# Editing a minibinder against RQC P-site tRNA stabilizing factor

The target, RQC P-site tRNA stabilizing factor from Clostridia: MRIDKYLKVSRLIKRRTLANEACEQGRVKINGKTAKPSSEVNVGDIIEIQFGNSLTKVEVTSVAEHVTKAGSKEMYIIK

The starting binder, 72 residues long: QPPPKAKKGEKLTKDQIDIALDDILDNVKGKKGGKITPDQSDTIDALIDNPSKMDDQDKFSLEIILKARAAQ

Folding the sequences together gives this model.
């Protein structure tokens, strides 16, 4: 799954356009490497997201799409 | 839902902020390719004047929008 889609589906980023722009500005890393909007996300990957002074670090536990807010939280574990 | 039309000094709710930022961001970054309208510009100014309900993602969205407005 593309990381820009993953961030939107997981609700880690509320807007797909914002997820794309966050990647373009180098605010998103996969396994310590800056991600492109098209970068692939796999189970076990570590994602870091930087918004201002806030850093969010998660481990990917599922790439299955969920339609609910509660289901989307099962896609990752906060580190 | 239609985007809110905010006036000077108006405080938007969290839901109104989400709708407004989605609409404006989709306009300037999406396939619409549109310029910021006067109503959208007023809404942007209202958010600048009363930013208290914007989270960090909303603030990032606004930053993108402000750069696009400045380029027009």
């Amino acid at each position: 799954m593309r990381i820009d889609k993953y961030l939107k589906v997981s609700r880690l980023i509320k807007r797909r356009t914002l997820a794309n722009e966050a990647c373009e500005q180098g605010r998103v890393k996969i396994n310590g490497k800056t991600a492109k909007p098209s970068s692939e996300v796999n189970v076990g990957d570590i994602i870091e997201i930087q918004f201002g002074n806030s850093l969010t670090k998660v481990e990917v536990t599922s790439v299955a799409e969920h339609v609910t807010k509660a289901g989307s939280k099962e896609m990752y574990i906060i580190k | 839902q239609p985007p809110p039309k905010a006036k000077k000094g108006e405080k938007l709710t969290k839901d109104q902020i989400d709708i407004a930022l989605d609409d404006i961001l989709d306009n300037v970054k999406g396939k619409k390719g549109g310029k910021i309208t006067p109503d959208q510009s007023d809404t942007i100014d209202a958010l600048i004047d009363n930013p208290s309900k914007m989270d960090d993602q909303d603030k990032f969205s606004l930053e993108i929008i402000l750069k696009a407005r400045a380029a027009q």

The site on the target includes a loop carrying Leu12, Ile13 and the positively charged Lys14 and Arg15, followed by a helix presenting Thr17, Leu18, Glu21 and Gln25. Target Arg27, in another loop, and Phe51, on a strand, lie alongside. The binder meets this surface mainly with helices 1 and 3.

All structures and binding outcomes here are predictions, untested by experiment. Each step edits the baseline, the best design so far, and is compared with it.

## 1. E63N

What happens when E63N removes a negative charge from binder helix 3?

Predicted affinity stays about level, and the baseline stands. Binder Glu63 only grazes target Arg27, and Asn63 has no lasting contact, so there seems to be little to lose.

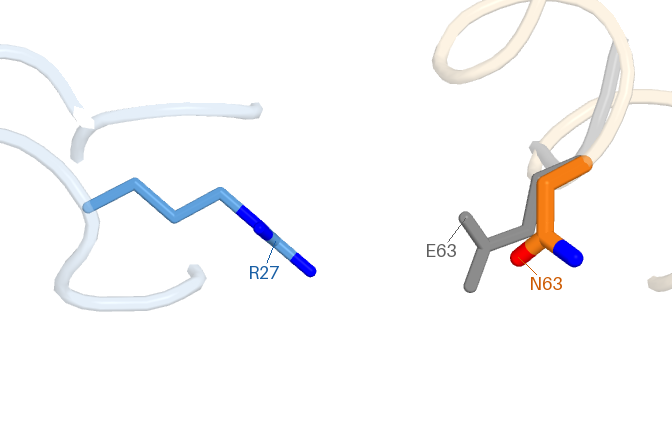
E63N near target Arg27, with the old side chain in gray, the new one in orange and target residues in blue. Throughout, dashed lines are the polar contacts of just the one model drawn; the text goes by what most predictions agree on, which may be fewer bonds.

## 2. F60R

How does the binder fare when F60R trades a ring on helix 3 for a positive charge?

Computed binding is essentially unchanged, and the edit is dropped. Binder Phe60 rests against target Leu18, Glu21, Ala22, Gln25, Arg27 and Phe51. Arg60 still packs against target Leu18 and Phe51 and forms a salt bridge to Glu21, but sits near the like-charged Arg27. Binder Lys29 loses its own bridge to that glutamate, so gains and losses may cancel.

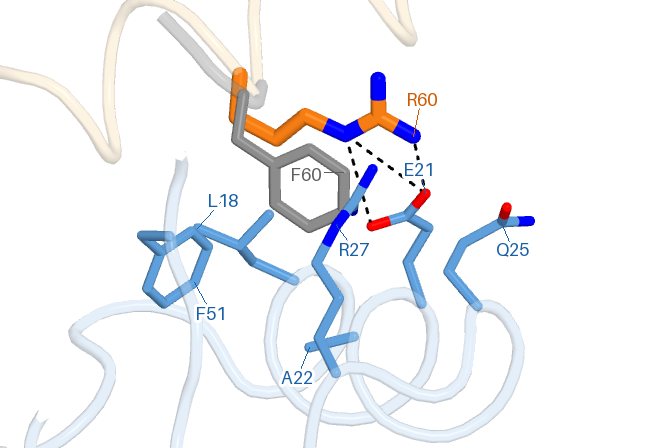
F60R among target Leu18, Glu21, Ala22, Gln25, Arg27 and Phe51.

## 3. D22S

What does D22S, a small neutral side chain in place of an acid on helix 1, do?

Predicted affinity increases, and D22S enters the baseline. Binder Asp22 lies against target Arg15 and forms a salt bridge with it. Ser22 makes a hydrogen bond instead, and binder Leu21 now packs against the arginine. With binder Asp18 and Asp58 already supplying negative charge, a snug fit may matter more than another acid.

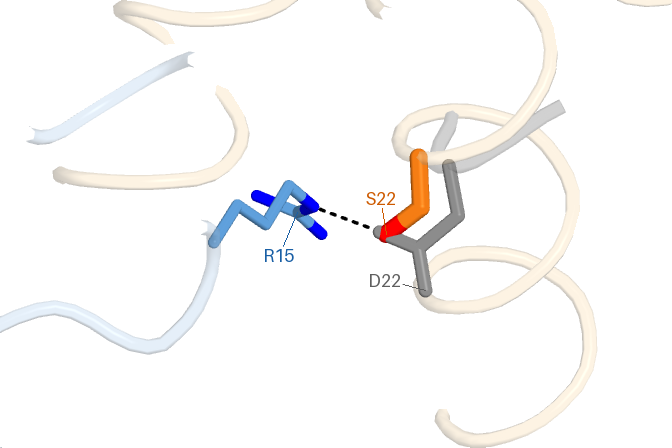
D22S beside target Arg15.

## 4. Q57I+F60Y

What follows when Q57I+F60Y removes an amide and adds a ring hydroxyl on helix 3?

Computed binding goes down sharply, and neither edit is kept. Binder Gln57 hydrogen-bonds to the backbone of target Leu12 and Lys14 while nestling against Ile13, Lys14, Leu18 and Phe51. Ile57 touches only Phe51 on the target, while binder Tyr60 gains hydrogen bonds to target Gln25 and Arg27. The lost backbone bonds are a plausible cause, though the edits are not separated.

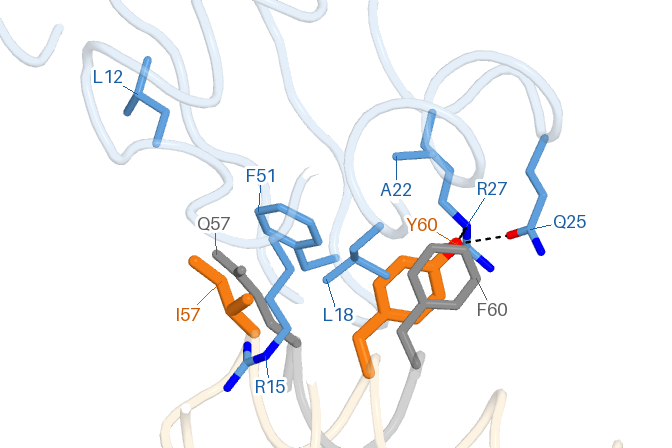
Q57I+F60Y with target Leu12, Leu18, Gln25, Arg27 and Phe51.

## 5. L21F+Q57N

How does L21F+Q57N, with a ring on helix 1 and a shorter amide on helix 3, compare?

Predicted affinity decreases, so the baseline holds. Binder Asn57 retains the backbone hydrogen bonds but no longer reaches target Leu18 or Phe51. Binder Phe21 also lacks the leucine's contact with target Arg15. Either loss of packing could be responsible.

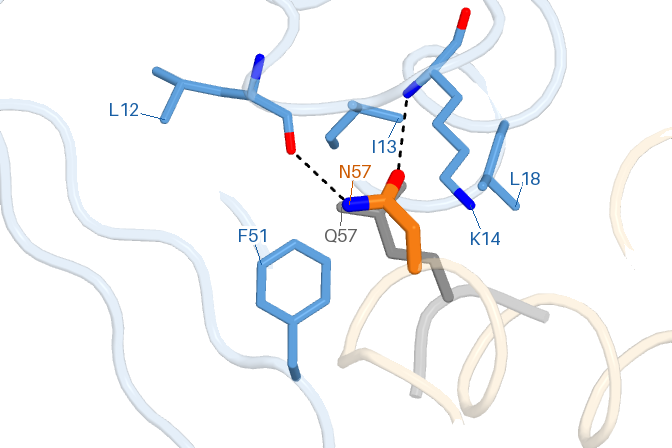
Q57N with target Leu12, Ile13, Lys14, Leu18 and Phe51.

## 6. D55T

What is the effect of D55T, in the binder loop just before helix 3?

Computed binding goes down, and Asp55 stays. Its salt bridge to target Lys14 disappears, and Thr55 finds no steady partner. Binder Gln57 also stops packing against that lysine, suggesting that the charge pair helps seat this part of the interface.

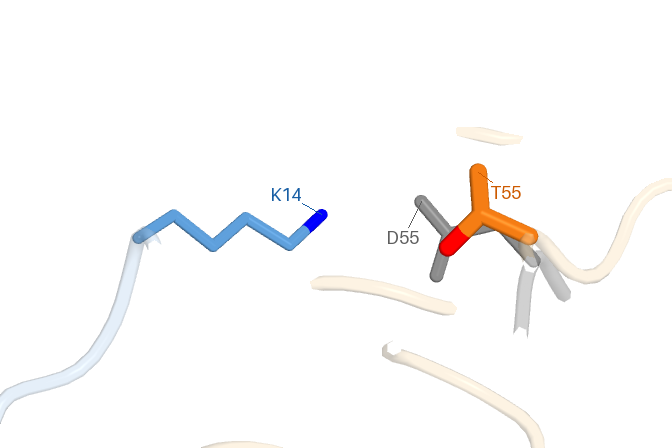
D55T beside target Lys14.

## 7. L21M+D58Y

Where does L21M+D58Y lead, with methionine on helix 1 and tyrosine on helix 3?

Predicted affinity decreases greatly, and the pair is discarded. Binder Asp58 forms salt bridges with target Lys14 and Arg15, and binder Leu21 leans on that arginine. Neither replacement holds a steady contact. Removing an acid from beside the basic loop probably hurts, but the methionine may contribute.

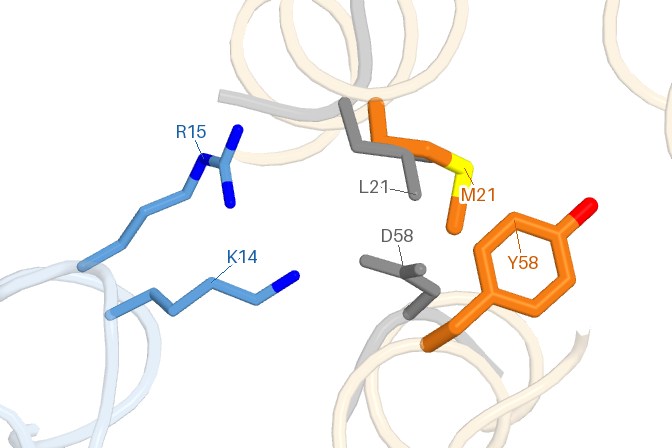
L21M+D58Y near target Lys14 and Arg15.

## 8. D56V+S61T

What comes of D56V+S61T, which puts two beta-branched residues on helix 3?

Computed binding goes up, and both edits join D22S in the baseline. Binder Asp56 hydrogen-bonds to target Ser54, whereas Val56 packs against target Phe51. Binder Thr61 preserves the serine's hydrogen bond to target Arg15. Nonpolar cover for the aromatic ring is a reasonable explanation, although neither edit can be credited alone.

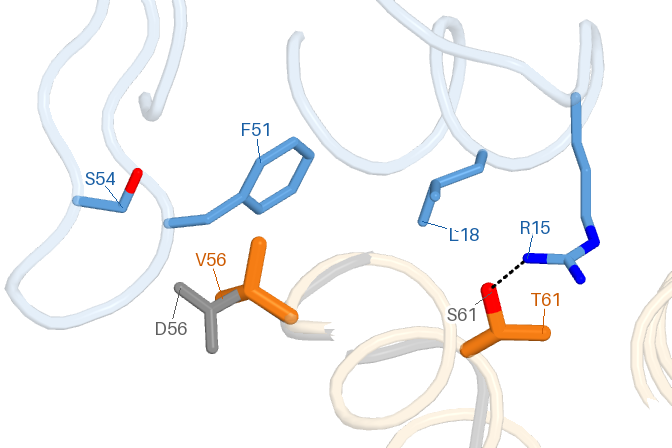
D56V+S61T with target Arg15, Leu18, Phe51 and Ser54.

## 9. D18K

What happens when D18K reverses a charge on helix 1?

Predicted affinity decreases steeply, and the edit is rejected. Binder Asp18 pairs with target Lys14 and Arg15. The variant cannot be placed on the target with confidence, so its contacts are unknown, but a lysine facing those positive charges would be expected to repel them.

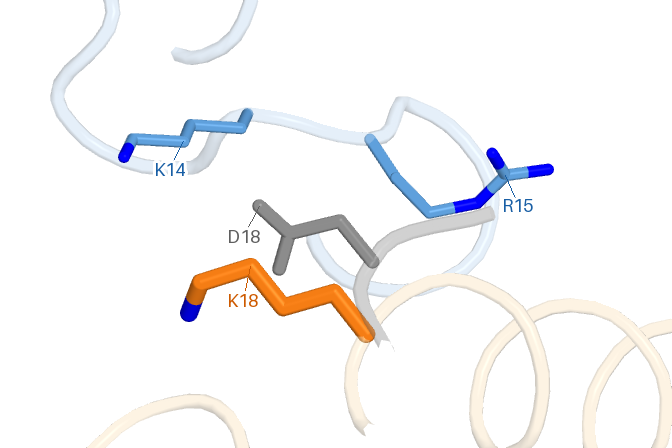
D18K with target Lys14 and Arg15.

## 10. L66K

How does the design respond to L66K, which adds a positive charge on helix 3?

Computed binding holds steady, and Leu66 remains in the baseline. Neither leucine nor lysine makes a lasting target contact here, consistent with a position outside the interface.

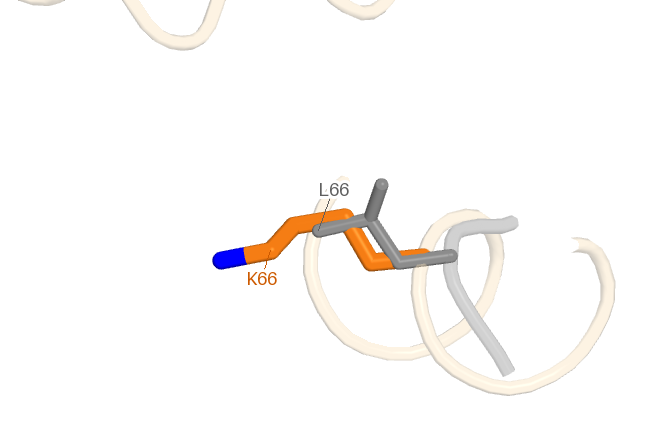
L66K, with no target residue close enough to draw.

## 11. L25I+T61F

What results from L25I+T61F, which reshapes a side chain on helix 1 and adds a ring on helix 3?

Computed binding goes far down, leaving the baseline as it is. Binder Leu25 covers target Thr17 and Leu18, while Ile25 reaches only the threonine. Binder Phe61 gains packing against target Leu18, Glu21 and Phe51, but gives up the hydrogen bond to Arg15, which also loses its salt bridge from binder Asp18. The added bulk may disturb the polar network, though either edit could be at fault.

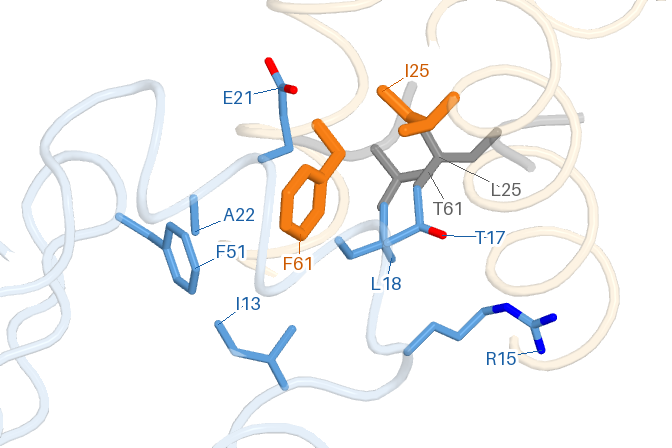
L25I+T61F with target Arg15, Thr17, Leu18, Glu21 and Phe51.

## 12. D18Y+D55E

How does D18Y+D55E fare, with a ring on helix 1 and a longer acid in the loop?

There is a large decrease in predicted affinity, and both aspartates stay. Binder Glu55 preserves the salt bridge to target Lys14. Binder Tyr18 lies against target Lys14 and Arg15, with a backbone hydrogen bond to the latter, but cannot form the aspartate's salt bridges. Binder Asp58 also loses its bridge to the lysine. Weaker charge pairing is the likely cost of the combination.

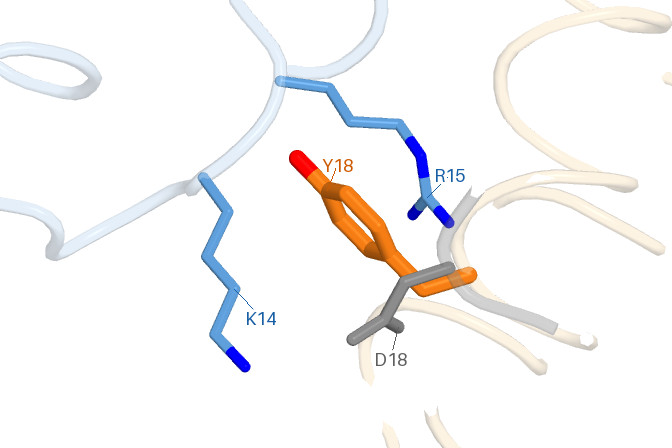
D18Y beside target Lys14 and Arg15.

## 13. D23V

What does D23V do by replacing an acid on helix 1 with a nonpolar residue?

Predicted affinity is about the same, and the edit is not adopted. Neither Asp23 nor Val23 on the binder engages the target steadily. An acid's value seems to depend on whether it faces a partner.

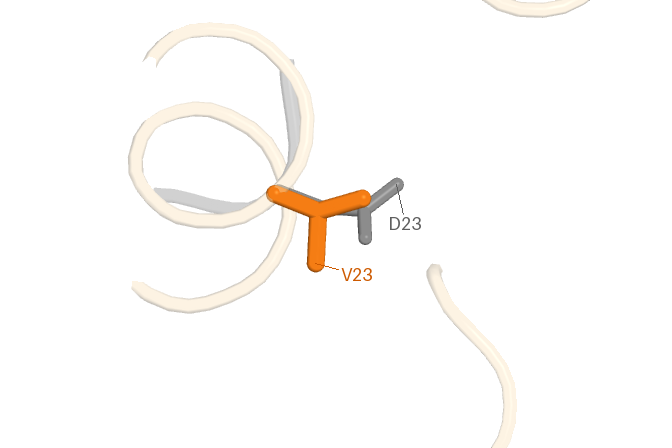
D23V, with no target residue within drawing range.

## 14. L21W

What follows when L21W installs the largest aromatic side chain on helix 1?

Computed binding goes down by a wide margin, so leucine stays. In this baseline binder Leu21 only brushes target Arg15, while Trp21 packs against it. The contacts do not explain the result; the bulky ring may simply be hard to accommodate.

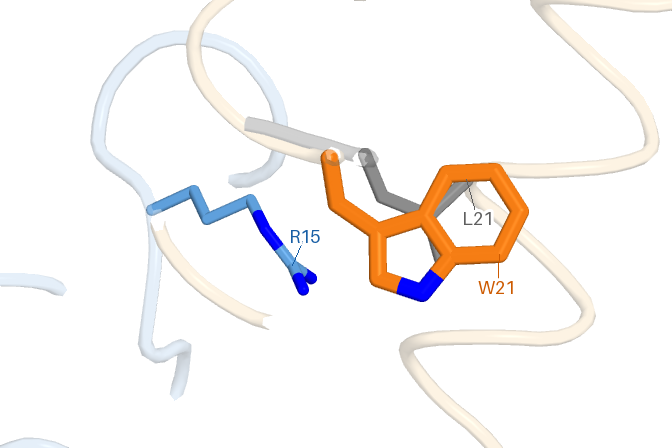
L21W beside target Arg15.

## 15. I64A

What is the outcome when I64A trims a helix 3 side chain to a methyl group?

Predicted affinity decreases strongly, and Ile64 is retained. This binder residue rests against target Glu21, and the alanine variant yields no reliable bound arrangement. Glutamate has a nonpolar stem as well as a charged tip, and covering it may help support helix 3.

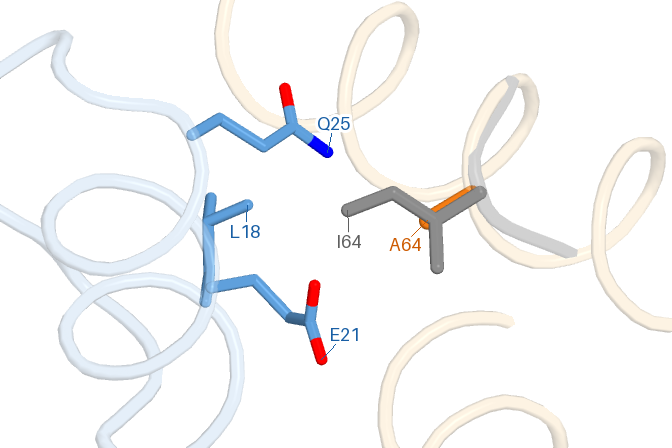
I64A laid onto the baseline's pose, with target Leu18, Glu21 and Gln25.

## 16. L21H

How does L21H, a compact polar ring on helix 1, compare?

Computed binding hardly moves, and the baseline is unchanged. Like the leucine, binder His21 only skims target Arg15. That arginine gains a backbone hydrogen bond with binder Asp18 and loses its salt bridge with binder Asp58, changes that may offset each other.

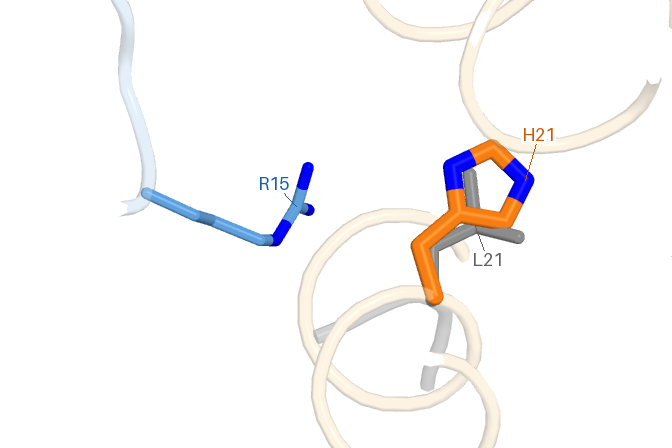
L21H near target Arg15.

## 17. L21S

What happens when L21S puts a small hydroxyl side chain at the same position?

Predicted affinity decreases, and the edit is set aside. Binder Ser21 lacks even the leucine's light touch on target Arg15, which also loses its bonds to binder Asp58 and Thr61. Moderate bulk here may help keep the arginine near its partners.

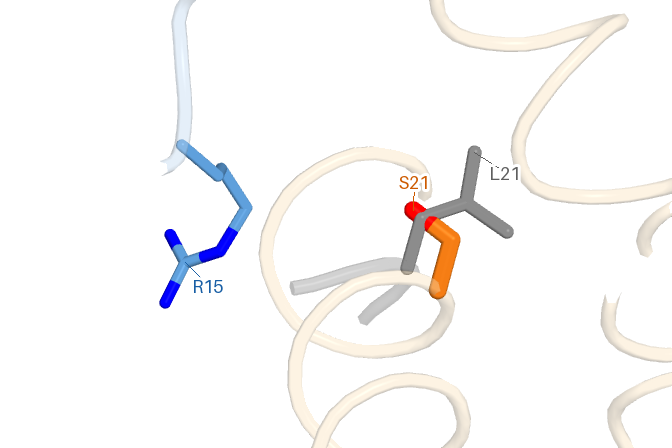
L21S near target Arg15.

## 18. D58E

What is the effect of D58E, which lengthens an acid on helix 3 by one carbon?

Computed binding goes down, so Asp58 remains. The aspartate bridges to target Lys14 and Arg15, whereas Glu58 pairs only with the lysine. Binder Asp18 loses its bridge to the arginine too. Geometry appears to count here as well as charge.

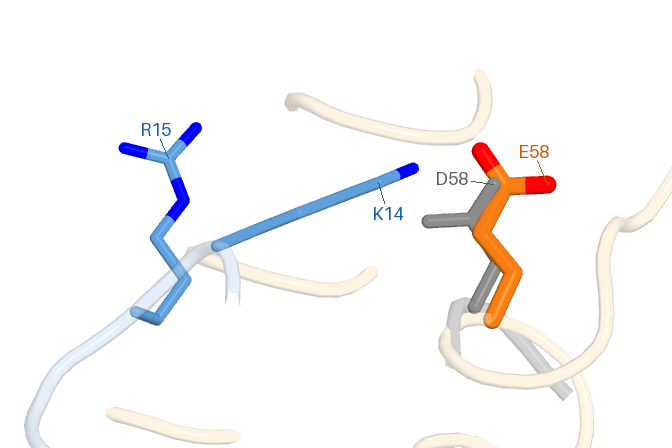
D58E with target Lys14 and Arg15.

## 19. P51K

How does the binder fare when P51K replaces a proline in helix 2?

Predicted affinity increases, and P51K is carried forward. Neither Pro51 nor Lys51 has a steady target contact. Elsewhere, binder Lys14 no longer sits close to the like-charged target Lys14, but binder Asp18 loses its bridge to that target residue. The contacts offer no clear explanation, though removing a proline might ease the helix's geometry.

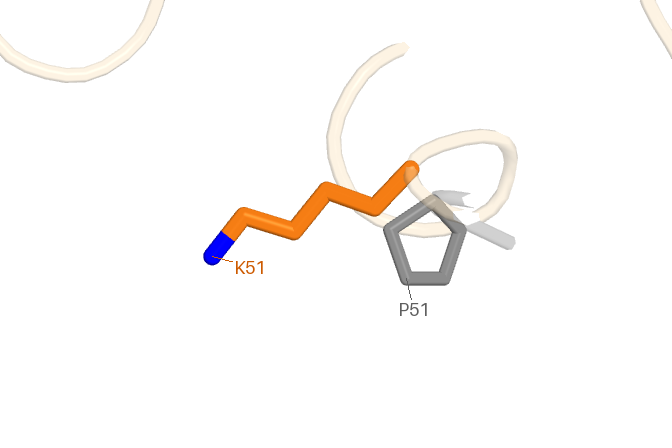
P51K, with no target residue near enough to show.

## The final design

The best design overall carries D22S+P51K+D56V+S61T. Its computed binding is far above that of the starting binder, and its interface is predicted with confidence.

Its sequence: QPPPKAKKGEKLTKDQIDIALSDILDNVKGKKGGKITPDQSDTIDALIDNKSKMDVQDKFTLEIILKARAAQ

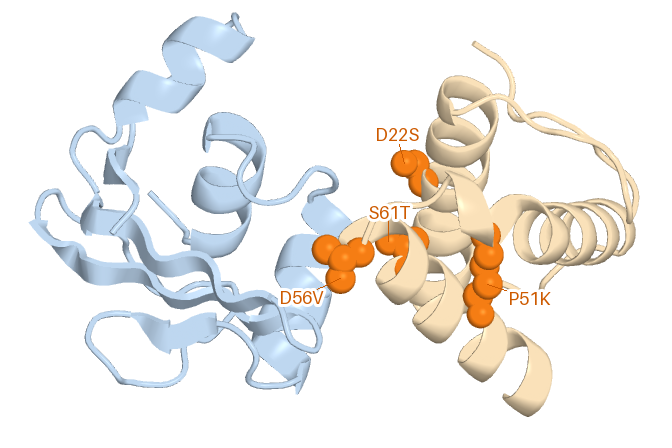
The final complex, with the target in pale blue, the binder in pale orange and side chains that differ from the start as orange spheres.

## What this target wants

Around target Lys14 and Arg15, the predictions favor well-placed acids: binder Asp18, Asp55 and Asp58, with the short aspartate preferred over glutamate at 58. Small hydroxyl residues, binder Ser22 and Thr61, complete the network around the arginine. Binder position 21 suits a medium-sized side chain, either leucine or histidine.

Around target Leu18 and Phe51, the favored design supplies nonpolar surface through binder Leu25, Val56 and Phe60, although arginine is tolerated at 60. Binder Gln57 is long enough to pack there while hydrogen-bonding to the target loop's backbone. Along the target helix, binder Asp26 bonds to target Thr17, and binder Lys29 and Ile64 meet target Glu21 with positive charge and nonpolar bulk. Away from the interface, lysine is favored over proline at binder position 51.

The predictions argue against a positive charge at binder position 18, losing the acid at 55, tryptophan or serine at 21, and alanine at 64. Replacing Gln57 or placing aromatic rings at 18, 58 or 61 also looks unfavorable, though that evidence comes only from paired edits.